# Fitting a nanobody to the helix and strands of RimP

An exposed strand edge offers backbone groups that need hydrogen-bond partners, while the greasy and acidic side chains around it call for different chemistry. That was the problem posed by this site on ribosome maturation factor RimP from Streptococcus pneumoniae serotype 4. All structures and binding outcomes here were computed, and none came from an assay.

Target sequence: MDAIATIVELVREVVEPVIEAPFELVDIEYGKIGSDMILSIFVDKPEGITLNDTADLTEIISPVLDTIKPDPFPEQYFLEITSPGLERPLKTKDAVAGAVGKYIHVGLYQAIDKQKVFEGTLLAFEEDELTMEYMDKTRKKTVQIPYSLVSKARLAVKL

Starting nanobody: EVQLVESGGGLVQPGGSLRLSCAASGRTAGLYLQAWYRQAPGKGRELVAGIGGFGTTEYADSVKGRFTISRDNAKNTLYLQMNSLRPEDTAVYYCAASHLLQKVPGGVPESLYSYWGQGTLVTVSS

Here is the predicted structure of the unmutated complex.
Amino acid sequence: MDAIATIVELVREVVEPVIEAPFELVDIEYGKIGSDMILSIFVDKPEGITLNDTADLTEIISPVLDTIKPDPFPEQYFLEITSPGLERPLKTKDAVAGAVGKYIHVGLYQAIDKQKVFEGTLLAFEEDELTMEYMDKTRKKTVQIPYSLVSKARLAVKL
Amino acid sequence: EVQLVESGGGLVQPGGSLRLSCAASGRTAGLYLQAWYRQAPGKGRELVAGIGGFGTTEYADSVKGRFTISRDNAKNTLYLQMNSLRPEDTAVYYCAASHLLQKVPGGVPESLYSYWGQGTLVTVSS
């Protein structure tokens, strides 16, 4: 495990317990912008993150990071608490499960109903099967997609 | 995202005062790093004053004792009070901000400010 992955794992251990419902810890990234290290903690909630939510979480999370002993950060860093990007990749089963109720984009290894791409609302993720509602022209349709067929998944913006 | 709009620039005599405002709109919660930069004709952009999430301030040596940075979080507005103005203070003044929180004391590199205003011109002349 490289040094960045170790830091992210230690941060997760102290941060995840303090992120309580309705908030969800979505992802943690630790990397550089220019010469400066940025620790990014991505959070969400079912209703969507508000203007004040990330500020409130920053005040909770920032002190908790200082409790990690020994100090795992090799240099000065900056902290960011933010929402996921509008088109954040859904890279794991847990990420897909967390996107139930949200608008998503799914690419497939093999076509279902002659389509390799589905974009719509994720209604359910049960027993490794996605249930999606999408628009076919003007009609709503539902499709079941085995997770094993998913080549890429991401959040999407309904246009 | 965040939009920043400066106001309050203008023409002022040496020794005079001016108050610049920077109104923030959009996703303004957690806008912990805020600063004023300026750029005089023919020169690079330089830090004038910065303020962090816990009220820590820094000033360029050339403005210490004359300029005061402050903010009103209820109004999402950053201020620069400029007193005892000199011709050398003539510049376009820019507001800058970031959601980043500095974990240890130190200077904040210009590259870490994600959001910038269009600038407001301050002219100090007799």

Residues are numbered sequentially along each chain, not by an antibody scheme. Each mutant was compared with the parent, meaning the best design up to that point. The starting nanobody could not be placed on RimP with confidence.

## The CDR3 and CDR1 loops

P109D in CDR3 left predicted binding as poor as the parent's. Exchanging a rigid proline for a negatively charged aspartate produced no reliable complex, and the change was dropped.

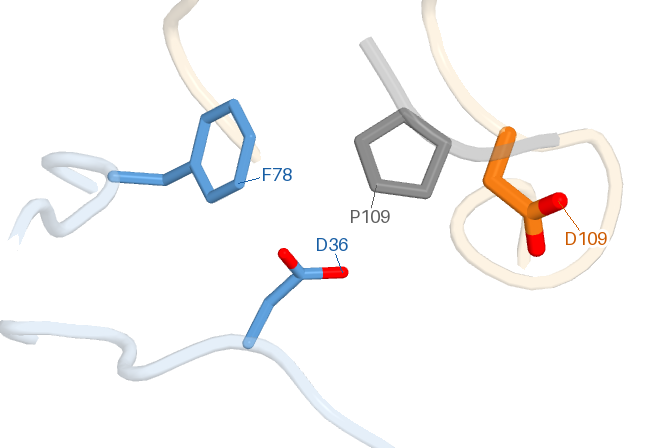
P109D, with the old side chain in gray, the new one in orange, and target residues Asp36 and Phe78 in blue. Only one of the repeated predictions is pictured each time, with dashes for its possible hydrogen bonds; a bond that most other predictions lack is treated as absent in the text.

With L100I in CDR3, the binder appeared to match the parent's poor predicted binding. Isoleucine kept the hydrophobic bulk and moved the branch closer to the backbone, but the docking stayed uncertain. Leu100 was retained.

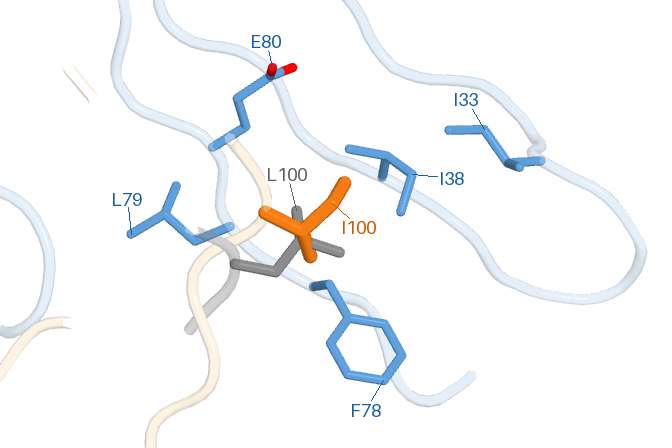
L100I with target residues Ile33, Ile38, Phe78, Leu79 and Glu80.

Put simply, K103L was predicted to leave the binder sticking just as poorly as before. Removing this CDR3 charge yielded no trustworthy contacts to interpret, and Lys103 stayed.

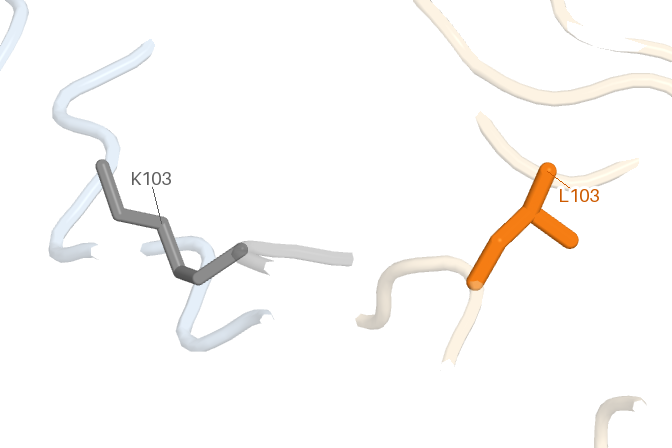
K103L, with the parent overlaid on the mutant's pose and no target residue near enough to draw.

Q102I, also in CDR3, left predicted binding flat. A hydrophobic branch replaced a polar amide without settling the binder on RimP, so Gln102 remained.

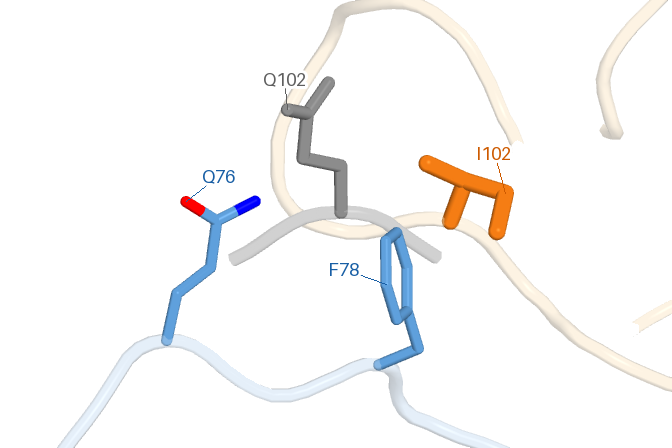
Q102I beside target residues Gln76 and Phe78.

With T28I in CDR1, the binder was expected to fare as poorly as the parent. Giving up threonine's hydroxyl for more hydrocarbon left the placement unresolved, and the starting design remained the parent.

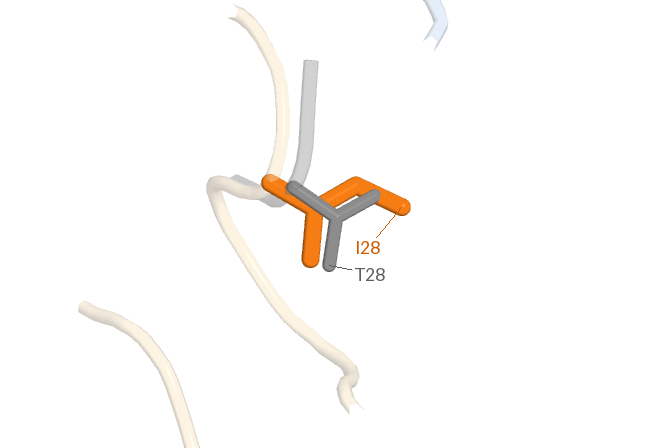
T28I, with the parent superimposed on the mutant's pose and no target residue within drawing range.

## CDR3 along the target surface

P109S made the binder stick far more tightly in the prediction. The proline version had lacked a dependable placement, whereas Ser109 hydrogen-bonded to the target's loop residue Ser35 and strand residue Asp36. A small, neutral hydroxyl probably suited this spot, where the earlier aspartate would have faced a like charge. This mutant became the parent.

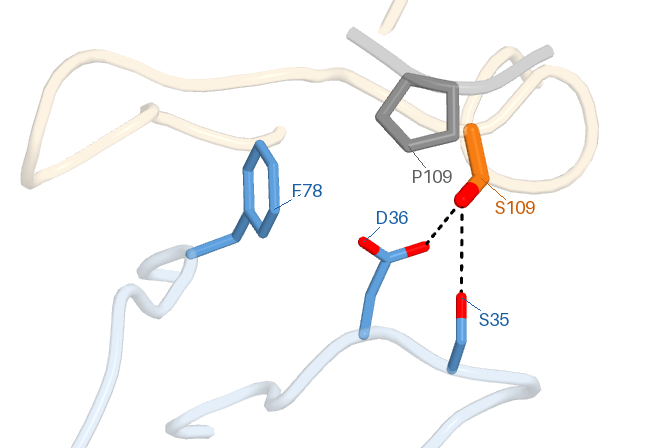
P109S with target residues Ser35, Asp36 and Phe78.

H99R in CDR3 sent predicted binding far below the parent's. His99 had rested against Leu51 on the target's helix, but with arginine the whole complex became uncertain. No reliable new contacts were available to explain the loss, and the change was set aside.

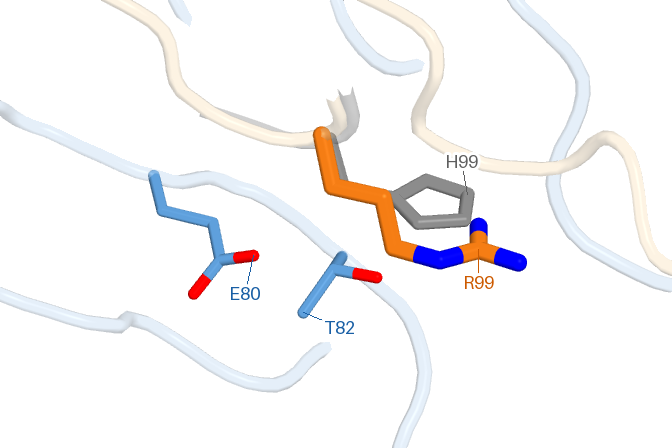
H99R, with the parent overlaid on the mutant's pose and target residues Glu80 and Thr82 drawn.

With P105L in place, the modelled binder underperformed the parent by a wide margin. Pro105 had only grazed the target's loop residue Gln76, yet the leucine mutant could not be docked convincingly. The proline ring may have mattered mainly for shaping CDR3, and it was kept.

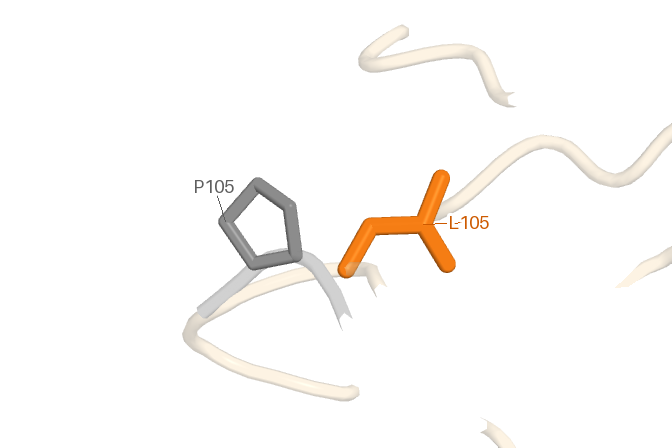
P105L, with no target residue close enough to show.

V104G was predicted to make the binder hold on far more tightly. Val104 had leaned on target Gln76, which glycine scarcely reached, and binder Lys103 lost its packing against target Leu79. In exchange, binder Gln102 and the backbone of Gly106 gained hydrogen bonds to Gln76. Removing the side chain plausibly gave CDR3 the room or flexibility to form them. The parent now carried P109S+V104G.

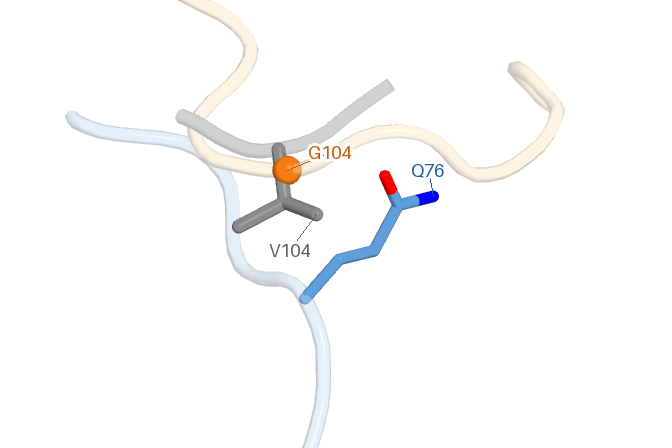
V104G next to target Gln76.

G107P left predicted binding about level with the parent's. Either residue at this CDR3 position made a backbone hydrogen bond to target Gln76. Along the helix, binder Tyr32 gained contact with Glu59 while binder Ala29 lost its packing on Asn52, perhaps an even trade. Gly107 stayed.

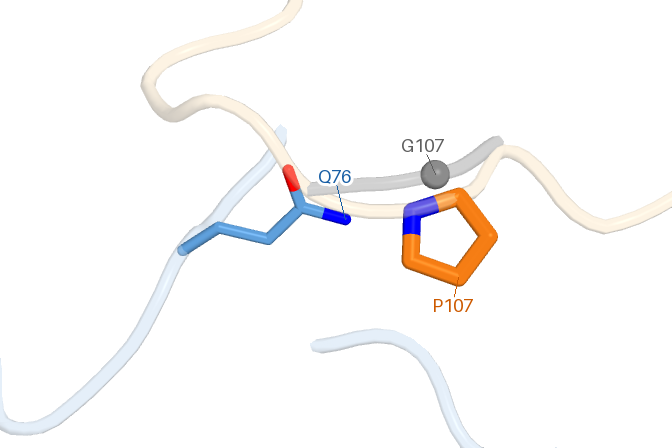
G107P next to target Gln76.

## The helix and the strand edge

With H99R placed in the P109S+V104G parent, the binder was predicted to outbind that parent. Arg99 lay against target Leu51 just as histidine had, so the contacts did not explain the gain. The same change had been very damaging before V104G, which suggested that its effect depended on the conformation of CDR3. It was carried forward.

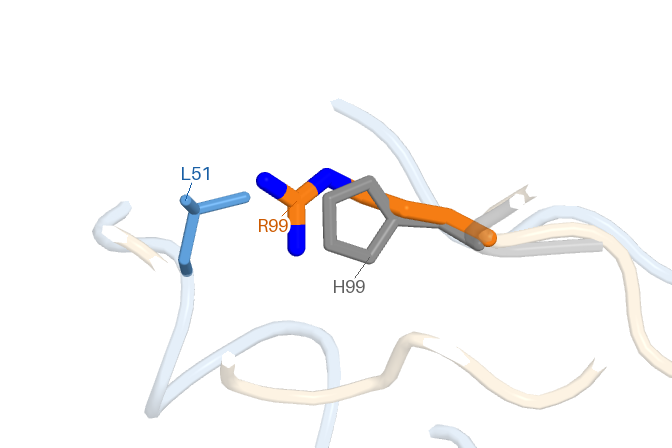
H99R against target Leu51.

L101W in CDR3 made the modelled binder stick less tightly. Leu101 had both packed against target Leu79 and paired with its backbone. Tryptophan kept only the pairing there, instead contacting Thr58 and Glu59 on the helix and hydrogen-bonding to Ser62. Binder Tyr32 gained a hydrogen bond to the backbone of target Ala55, but binder Leu100 lost target Ile38, and Ser109 lost its bond to target Ser35. The bulky ring may have shifted the loop, and it was not kept.

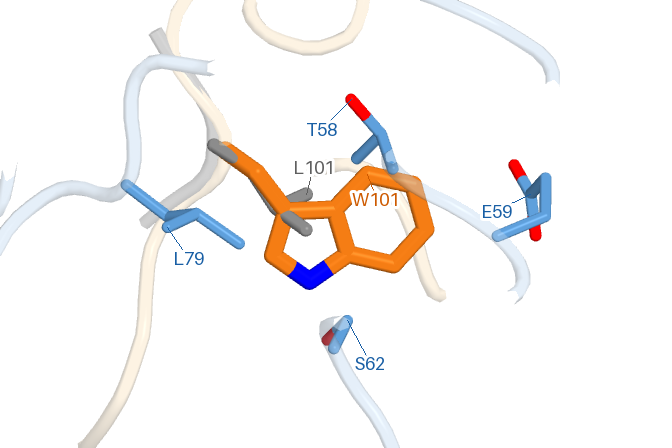
L101W among target residues Thr58, Glu59, Ser62 and Leu79.

## Polar and acidic patches around the site

G104H lowered predicted binding relative to the parent. Where glycine had just brushed target Gln76, histidine packed against Gln76 and Tyr77 and hydrogen-bonded to Asp71 and the backbone of Glu75. Binder Lys103 also regained contact with target Leu79. Since both valine and histidine touched more of the target yet trailed glycine, backbone freedom probably counted for more here than added contacts. Gly104 remained.

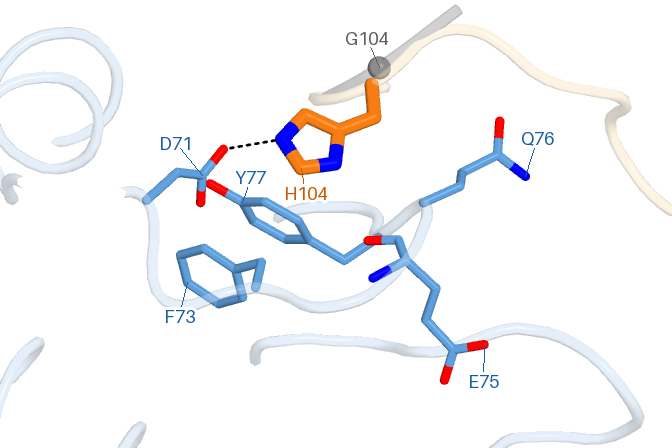
G104H with target residues Asp71, Phe73, Glu75, Gln76 and Tyr77.

With A29E in CDR1, the binder roughly matched the parent in predicted affinity. Ala29 had skimmed Leu51, Asn52 and Ala55 on the target's helix. Glutamate settled against Ala55 but brought its negative charge near target Asp56, and binder Leu100 lost contact with target Ile38. Gains and costs may have cancelled, and the change was dropped.

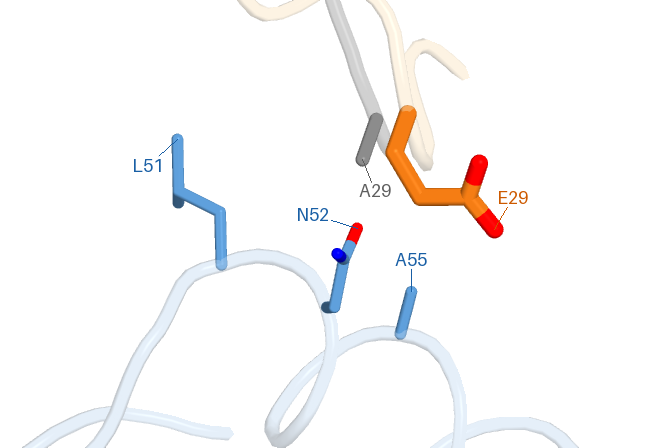
A29E beside target residues Leu51, Asn52 and Ala55.

Put simply, S109R loosened the predicted grip. Serine's hydrogen bonds to target Ser35 and Asp36 gave way to packing on both and a salt bridge to Asp36. Binder Ala29 gained contact with target Leu51, and Tyr32 bonded to the backbone of target Ala55. At target Gln76, a hydrogen bond from the Pro105 backbone replaced those from Gln102 and Gly106. That rearrangement may have cost more than the salt bridge returned, so Ser109 stayed.

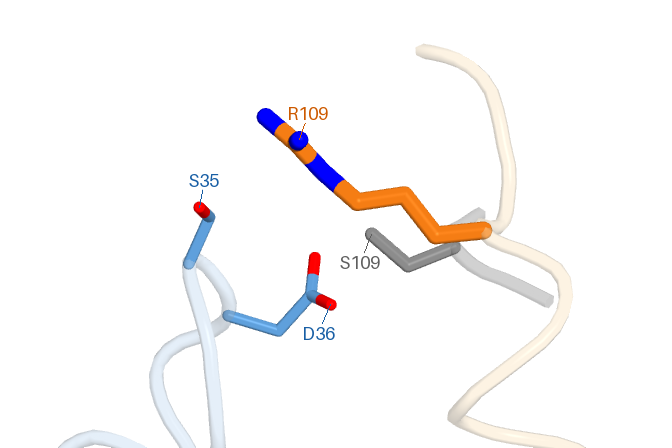
S109R with target residues Ser35 and Asp36.

K103V drove predicted binding far below the parent's. Valine preserved the backbone pairing and packing with target Tyr77, but lacked lysine's salt bridge to Asp66 and its hydrogen bonds to the side chain and backbone of Ser62. Binder Leu100 also lost target Ile38. Lysine's length and charged tip apparently let it engage strand and helix together, and it was retained.

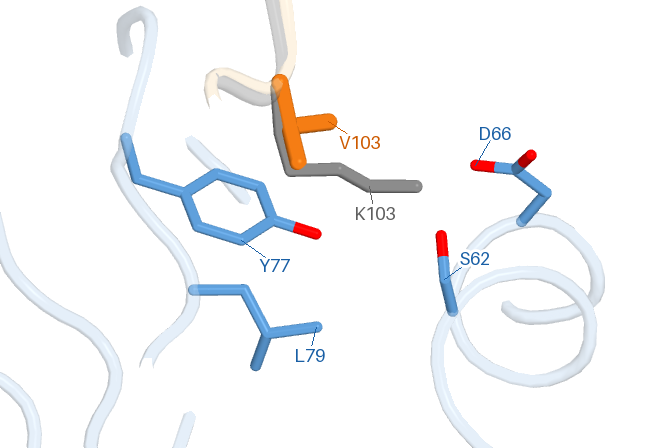
K103V with target residues Ser62, Asp66, Tyr77 and Leu79.

## The whole interface

The best-ranked design was H99R+V104G+P109S, with a confidently modelled interface and far better predicted binding than the start.

Final nanobody: EVQLVESGGGLVQPGGSLRLSCAASGRTAGLYLQAWYRQAPGKGRELVAGIGGFGTTEYADSVKGRFTISRDNAKNTLYLQMNSLRPEDTAVYYCAASRLLQKGPGGVSESLYSYWGQGTLVTVSS

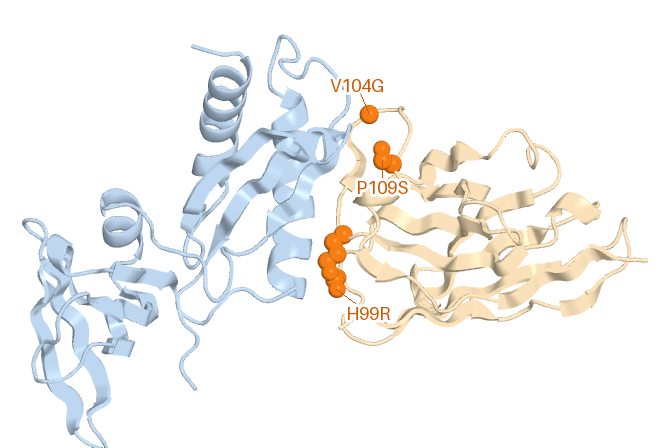
The final complex, with RimP in pale blue, the nanobody in pale orange, and the changes H99R+V104G+P109S as orange spheres.

The predictions favored a CDR3 that paired its backbone with the target's strand edge, Leu101 with Leu79 and Lys103 with Tyr77. Hydrophobic binder residues Leu33, Leu100, Val108 and Leu112 gathered around target Phe78, while Gln102 and the backbones of Gly106 and Gly107 bonded to target Gln76.

Among the side chains compared, the models preferred a long, positive lysine at 103 for target Ser62 and Asp66, a small hydroxyl at 109 for target Ser35 and Asp36, glycine at 104 and proline at 105. Arginine at 99, against target Leu51, was favored only once Gly104 was present. The predictions argued against extra bulk at 101, 104 or 109, even when it added contacts, and against giving up the ring at 105 or the lysine at 103.